Researcher: The target is a putative bacterial pre-16S rRNA nuclease.

Target sequence: MGRILGVDYGDARVGLALTDKIKIIASPYKTLSNTNLDILLNEIDYVIKEKSVESIVLGKPIGLNGKETKQTKKVILFSKKLSKFKIPIFFEDERFSSISAKKSLVKEKIKTGYNKGLIDQRSAAIFLQSFLDKTKNSD

The starting design is a 92-residue minibinder: MKKKGGGTEEEKRKERIERMMKYYRILIRAATQIYQYYLELIEELAKKLDEEGEEDEEDEKELEKYIKEFIRAMKVHDKLWEEYEEFEDLLD

Where does it sit?

Modeller: Its two helices lie across the target's loop and strand around Asp20 to Ser27 and the helix bearing Arg122 and Ile126. All the structures and binding outcomes here come from computation, not measurement. Each mutant of the binder is compared with the reference, the best design so far, and the partners I name for a binder residue are always target residues.

Researcher: What does K22A do?

Modeller: It is predicted to be neutral. Position 22, on the binder's first helix, has no lasting contact with the target as either lysine or alanine, so the interface appears not to need that charge. The starting design remains the reference.

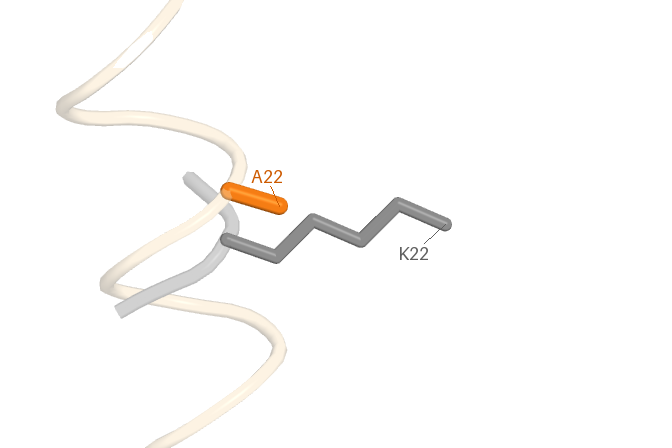
K22A, with no target residue near enough to draw; close-ups show old side chains in gray, new ones in orange and target residues in blue. Here and below, any dashes link polar atoms that lie close in one sampled model; the text goes by what most predictions agree on, which may be fewer bonds.

Researcher: And I71W, on the second helix?

Modeller: The predicted effect is negative. Ile71 rests against the target's Tyr114, while tryptophan lies against Asn115 and Leu118 instead. The bulky ring finds partners, but probably fits this spot less well.

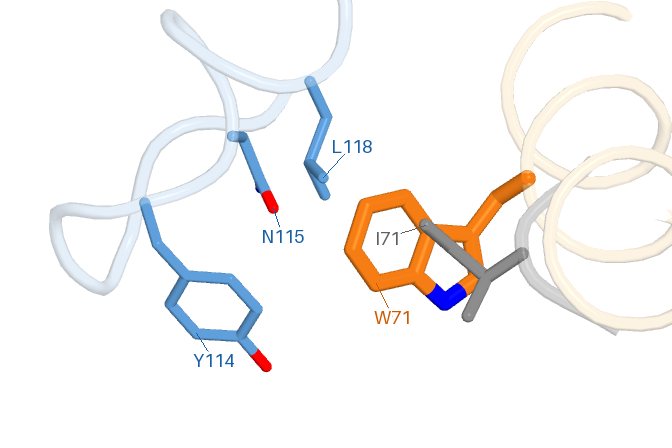
I71W with target residues Tyr114, Asn115 and Leu118.

Researcher: How does Y35N/F70W/W81Q fare?

Modeller: It is predicted to diminish binding greatly, and no reliable complex emerges. In the reference, Tyr35 lies against the target's Arg122, Phe70 against Ile119 and Arg122, and Trp81 across Thr19, Asp20, Ile25 and Ser27. Swapping two rings for polar amides and enlarging the third plausibly disrupts packing, though no single mutation can be blamed.

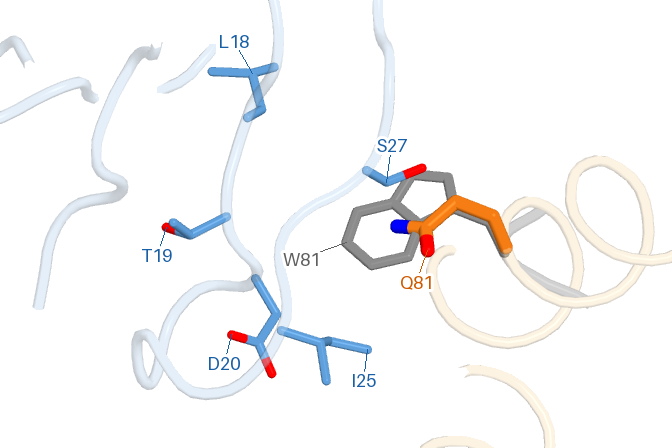
W81Q, overlaid on the reference pose, with target residues Leu18, Thr19, Asp20, Ile25 and Ser27.

Researcher: What about R25Y/E88Y?

Modeller: This pair is predicted to be deleterious. Tyr25 keeps the arginine's contacts with the target's Ile24 and Ile25. Tyr88, however, replaces a salt bridge to Arg3 with a hydrogen bond and gives up the hydrogen bond to the Lys21 backbone. The binder's Glu85 picks up Arg3, but its Asp92 lets go of Lys21. Weaker polar anchoring may contribute, although either mutation could be responsible.

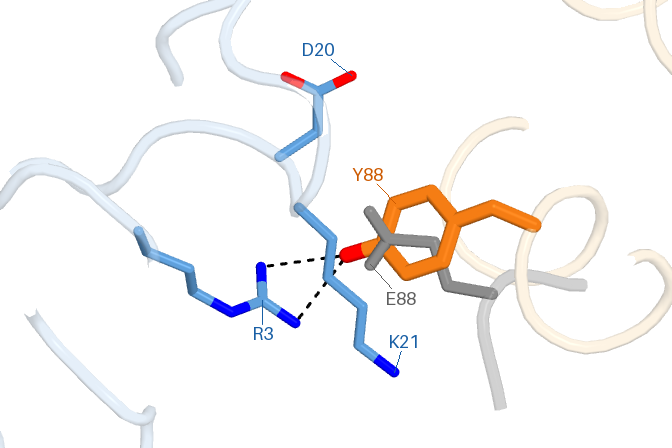
E88Y with target residues Arg3, Asp20 and Lys21.

Researcher: What happens with Y84H?

Modeller: Binding is predicted to diminish. Tyr84, on the second helix, hydrogen-bonds to the target's Asp20. Histidine still lies against Asp20 and also meets Ile25, but the bond is gone, suggesting that the longer reach of the tyrosine hydroxyl matters.

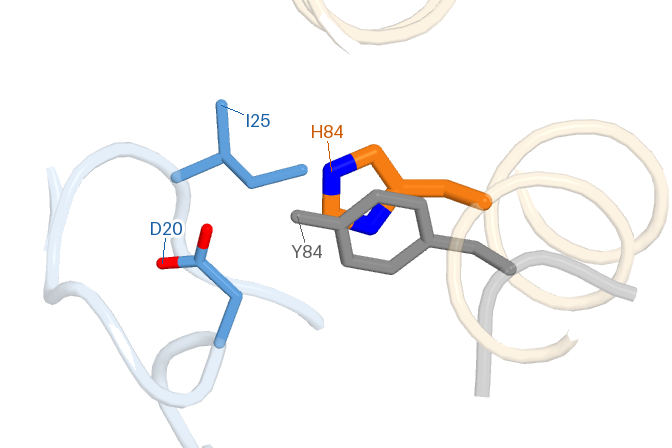
Y84H with target residues Asp20 and Ile25.

Researcher: And R25E/E54D/M74I?

Modeller: The predicted effect is strongly negative, with no dependable placement of the binder. Arg25 had covered the target's Ile24 and Ile25, and Met74 its Leu118 and Arg122, while the loop residue Glu54 had no regular partner. Putting an acid near the target's Asp20 is one possible cause, but it isn't tested separately.

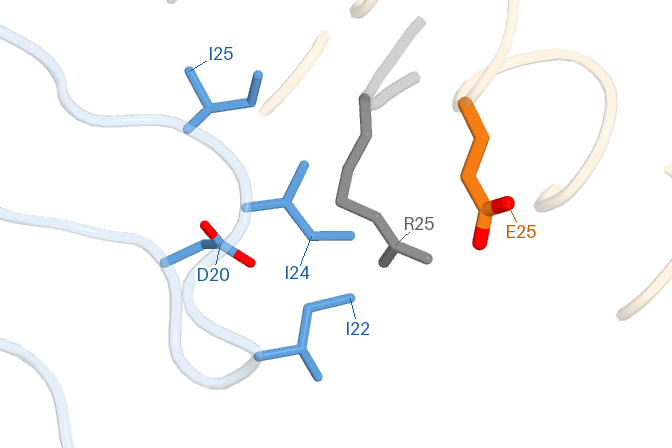
R25E with target residues Asp20, Ile22, Ile24 and Ile25.

Researcher: How about E43G/M74S/H77R?

Modeller: Together they are predicted to be neutral. Gly43 loses the glutamate's contact with the target's Ser100 and only grazes Lys102 and Val106. Ser74 trades methionine's packing for a hydrogen bond to Arg122. Arg77 stays against Ser27 and adds hydrogen bonds to it and the Ala26 backbone. New polar contacts may offset lost packing, and the reference is unchanged.

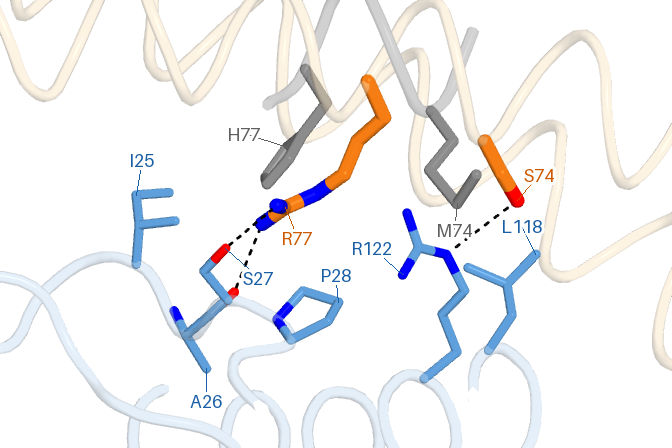
H77R and M74S with target residues including Ala26, Ser27, Leu118 and Arg122.

Researcher: What does L39F do?

Modeller: It is predicted to boost binding. Leu39, on the first helix, only brushes the target's Ile119 and Ile126, whereas phenylalanine settles against Phe96 and Ala101. The binder shifts, bringing its Arg25 onto Ile22, Ile42 onto Ala101 and Ala46 onto Ser100, while Phe70 leaves Ile119 and Ile71 leaves Tyr114. The larger ring seems to fill space that leucine left open. This mutant becomes the reference.

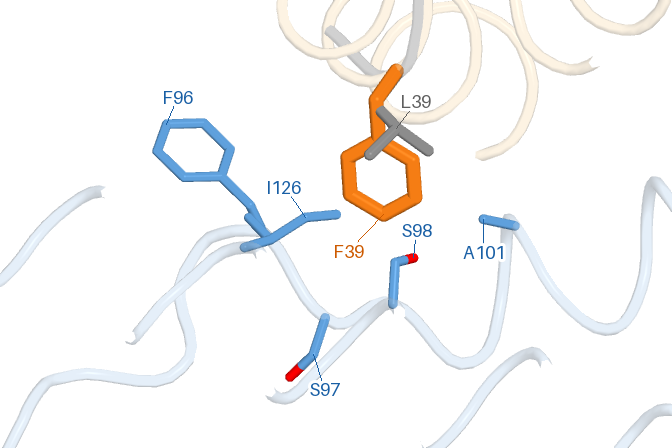
L39F, with the old binder overlaid on the new pose, and target residues including Phe96, Ala101 and Ile126.

Researcher: And Y35N/E40D/Y84I?

Modeller: That mutant is predicted to be highly deleterious. In the reference, Tyr35 hydrogen-bonds to the target's Arg122 and packs against it and Ile126, but asparagine hardly reaches Arg122. Ile84 cannot make the tyrosine's hydrogen bond to Asp20, and Asp40 merely skims Lys102. Losing both tyrosines is the likeliest explanation.

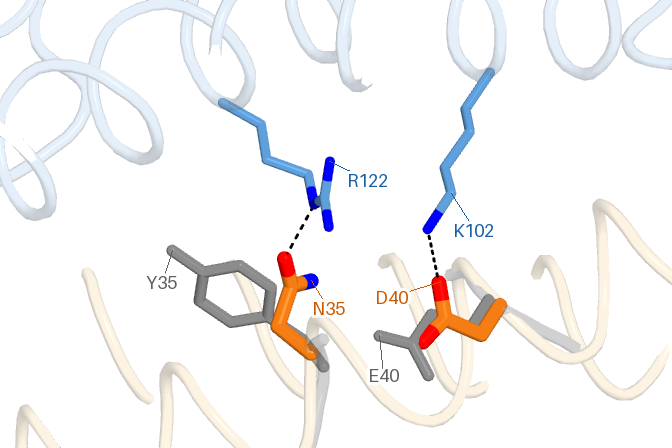
Y35N and E40D, with the old binder overlaid on the new pose, and target residues Lys102 and Arg122.

Researcher: What is the prediction for R25M/E88D?

Modeller: A large negative effect is predicted, and the binder finds no convincing position. Arg25 had spanned the target's Ile22, Ile24 and Ile25, and Glu88 had engaged Arg3 and Lys21. Methionine lacks arginine's charged head and aspartate is shorter than glutamate, so either could loosen the hold on this loop.

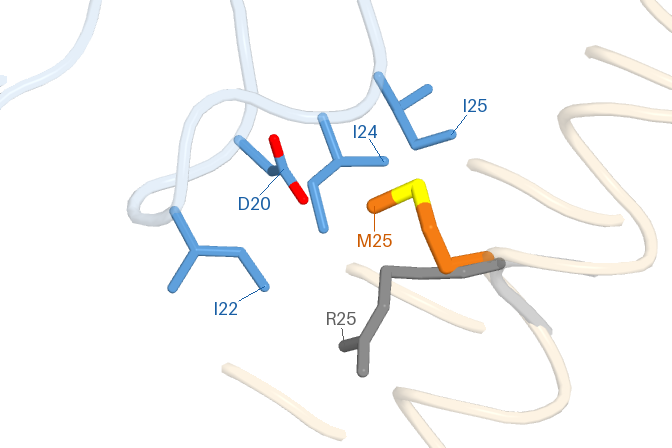
R25M, overlaid on the reference pose, with target residues Asp20, Ile22, Ile24 and Ile25.

Researcher: And D92N, at the binder's C-terminus?

Modeller: It is predicted to be neutral. The salt bridge to the target's Lys21 becomes a hydrogen bond, and elsewhere the binder's Asp50 gains hydrogen bonds around Ser98 to Ser100. The terminal side chain's charge looks dispensable, but the mutation isn't kept.

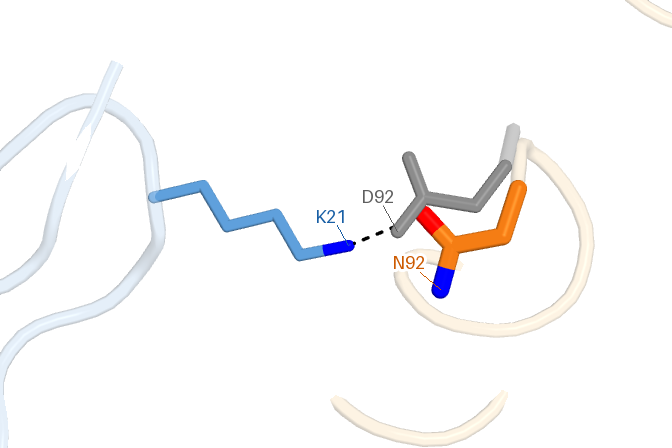
D92N with target residue Lys21.

Researcher: How does E60Q/I67R/F70Y fare?

Modeller: Binding is predicted to diminish sharply, and no trustworthy complex forms. On the second helix, Ile67 had rested on the target's Ser104, Leu105 and Glu108, Phe70 had just reached Arg122, and Glu60 had no stable partner. Forcing a long, charged arginine into isoleucine's place may be the problem, though the other mutations can't be excluded.

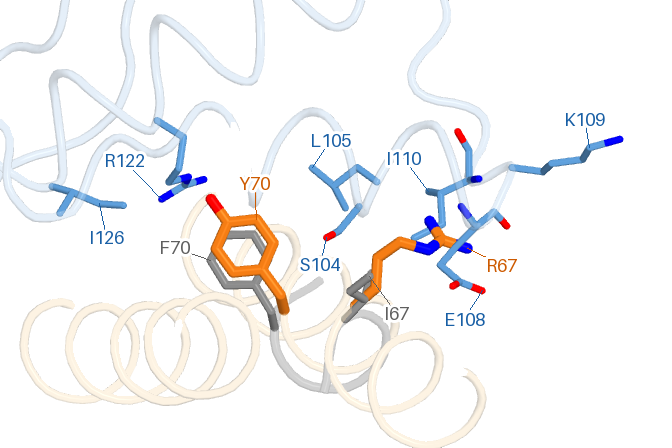
I67R and F70Y, overlaid on the reference pose, with target residues including Ser104, Leu105, Glu108 and Arg122.

Researcher: What about E40H/E43A?

Modeller: The predicted effect is positive. Position 40 has no consistent contact before or after, and Ala43 meets the target's Ser97 where glutamate met Ser98. The binder's Gln36 gains a hydrogen bond to the Ile126 backbone, and Phe39 exchanges Phe96 for Leu105. Removing these acids may let the first helix seat better, although their roles can't be separated. Both enter the reference.

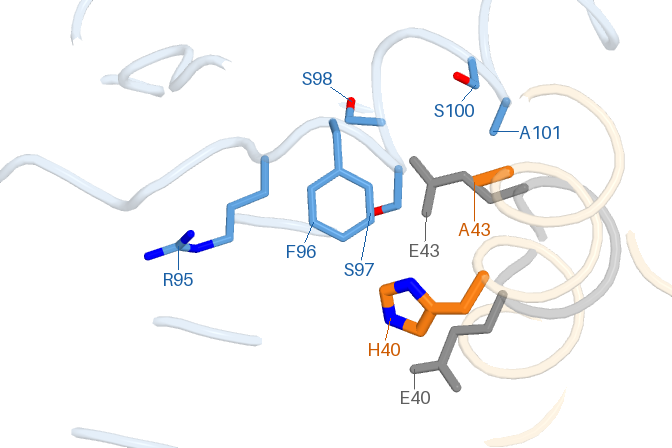
E43A and E40H with target residues including Phe96, Ser97, Ser98 and Ser100.

Researcher: And Y35F?

Modeller: It is predicted to be strongly deleterious. Phenylalanine stays on the target's Ile126 but loses both the hydrogen bond and the packing with Arg122. Only a hydroxyl is removed, so that group appears important in this pose.

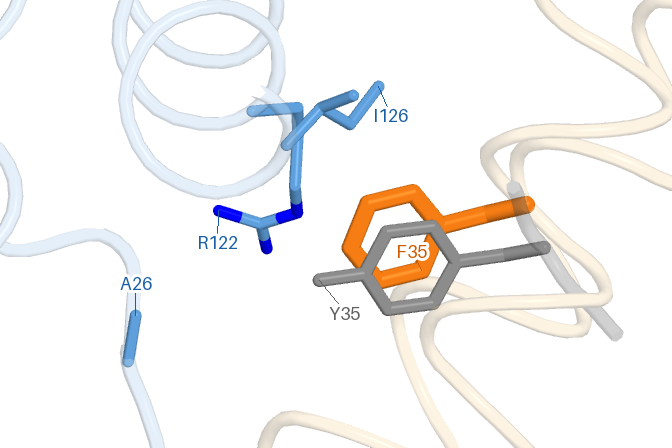
Y35F with target residues Ala26, Arg122 and Ile126.

Researcher: What does R25K do?

Modeller: It is predicted to diminish binding substantially. Lysine keeps only the target's Ile25, losing Ile22 and Ile24, and the binder's Glu88 no longer packs against Asp20. Positive charge alone seems insufficient, and arginine's length and broad, flat head probably cover these isoleucines better.

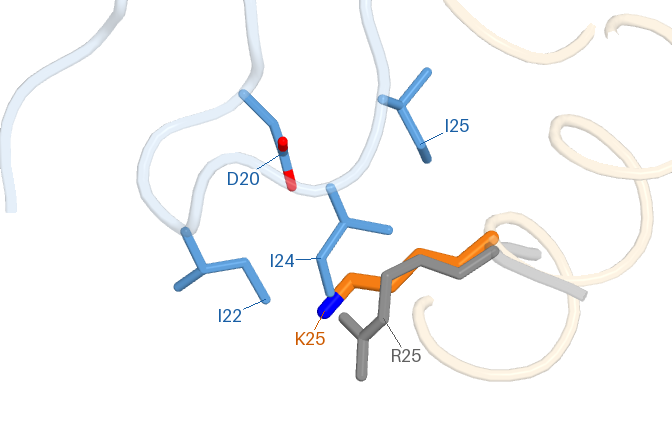
R25K with target residues Asp20, Ile22, Ile24 and Ile25.

Researcher: How about Y35K/F39Y?

Modeller: The predicted effect is very negative, leaving no credible binding mode. Lysine would put a positive charge beside the target's Arg122, in place of Tyr35's ring and hydrogen bond. Tyrosine would add a hydroxyl where Phe39 nestles among Ser98, Ala101, Leu105 and Ile126. Either could be costly.

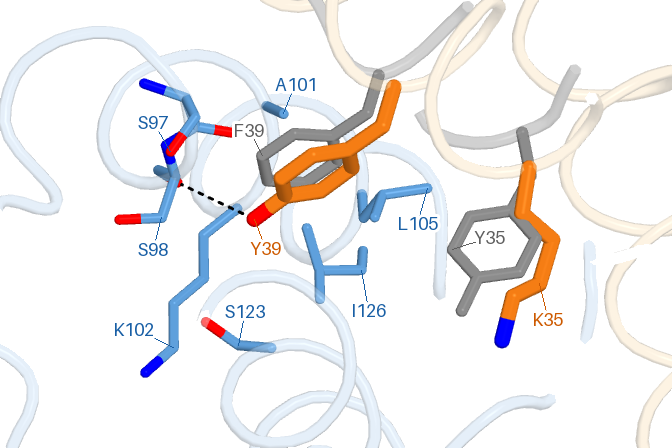
F39Y and Y35K with target residues including Ser98, Ala101, Leu105 and Ile126.

Researcher: And K47A/E51R/H77Q?

Modeller: This combination is predicted to be severely deleterious. Ala47 loses the lysine's contact with the target's Leu64, and position 51 stays unengaged. Gln77 keeps the hydrogen bond to the Ala26 backbone and adds one to Arg122, but lacks histidine's packing on Ser27. The binder's Trp81 also loses its bond to Ser27, and Arg25 slips off Ile25. These scattered losses may add up, with no clear single cause.

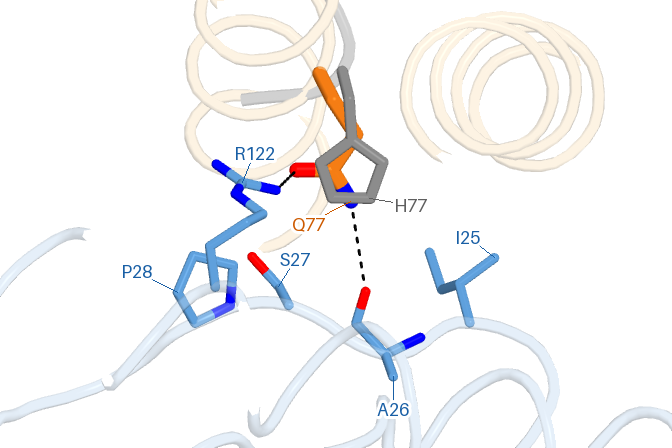
H77Q with target residues including Ala26, Ser27 and Arg122.

Researcher: What happens with D50K/I71L/M74A?

Modeller: It is predicted to be beneficial. Asp50 had no firm partner, while lysine forms a salt bridge with the target's Glu108. Position 71 stays off the interface, and Ala74 largely gives up methionine's contact with Arg122. The binder shifts, and Phe39 gains Ile99, Lys102 and Lys103, although Tyr35 and Gln36 lose their hydrogen bonds. The new charge pair and repacking plausibly outweigh those losses. All three mutations join the reference.

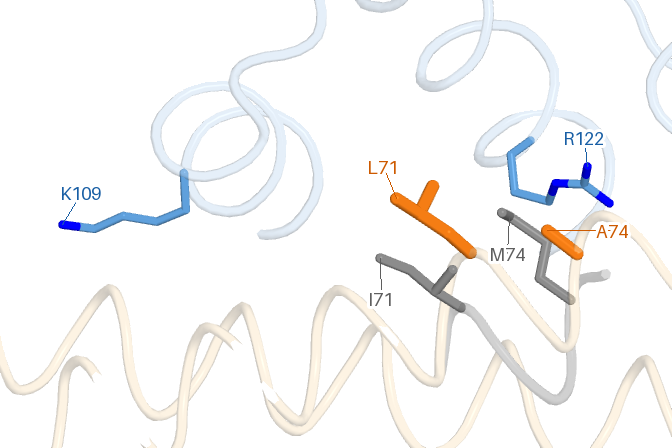
M74A and I71L with target residues Lys109 and Arg122.

Researcher: And I26P/Y35F/K47A?

Modeller: Binding is predicted to diminish. The mutated positions' contacts don't explain it: position 26 has none, Phe35 packs on the target's Arg122 and Ile126 just as tyrosine does in this pose, and position 47 still only brushes Leu105. Proline may distort the first helix, which would fit the neighboring Arg25 losing the target's Ile22.

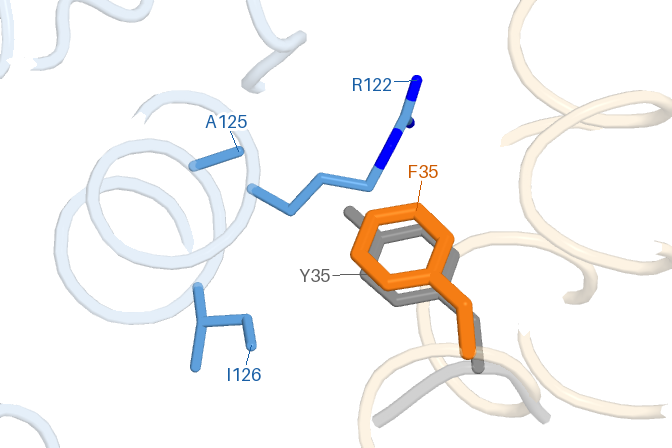
Y35F with target residues Arg122, Ala125 and Ile126.

Researcher: Which design comes out best overall?

Modeller: The one carrying L39F/E40H/E43A/D50K/I71L/M74A. It is predicted to bind far better than the starting design, and its interface is modelled with confidence.

Final sequence: MKKKGGGTEEEKRKERIERMMKYYRILIRAATQIYQYYFHLIAELAKKLKEEGEEDEEDEKELEKYIKEFLRAAKVHDKLWEEYEEFEDLLD

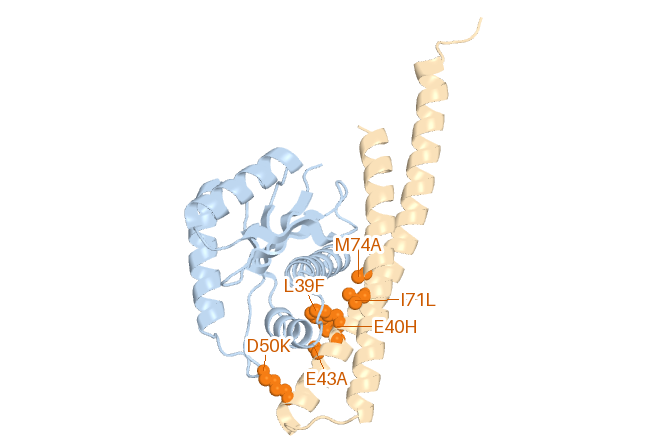
The final complex, with the target in pale blue, the binder in pale orange and side chains that differ from the start as orange spheres.

Researcher: So what does this target want from a binder?

Modeller: The predictions favor a hold on both its loop and its helices. At the loop, they favor the binder's Arg25 spread over Ile22, Ile24 and Ile25, and Tyr84 hydrogen-bonded to Asp20. Trp81 against Ile25 and Ser27, His77 beside Ala26 and Glu88 paired with Arg3 complete that patch, though they are only changed alongside other mutations.

Against the target's helices, they favor aromatic rings: Tyr35 on Arg122 and Ile126, and Phe39 among Ile99, Lys102, Lys103, Val106 and Ile126. The best design also keeps the hydrophobic Ile67 and Phe70 against Ile110, and the salt bridges from Arg29 to Asp133 and Asp78 to Arg122. His40, small side chains at 43 and 74, and Lys50 facing Glu108 are supported only in combination.

Binder positions 22 and 92 look tolerant. The predictions argue against replacing Arg25, Tyr35 or Tyr84, even with similar residues, against tryptophan at 71 and, more tentatively, against a charge at 67 or proline within the first helix.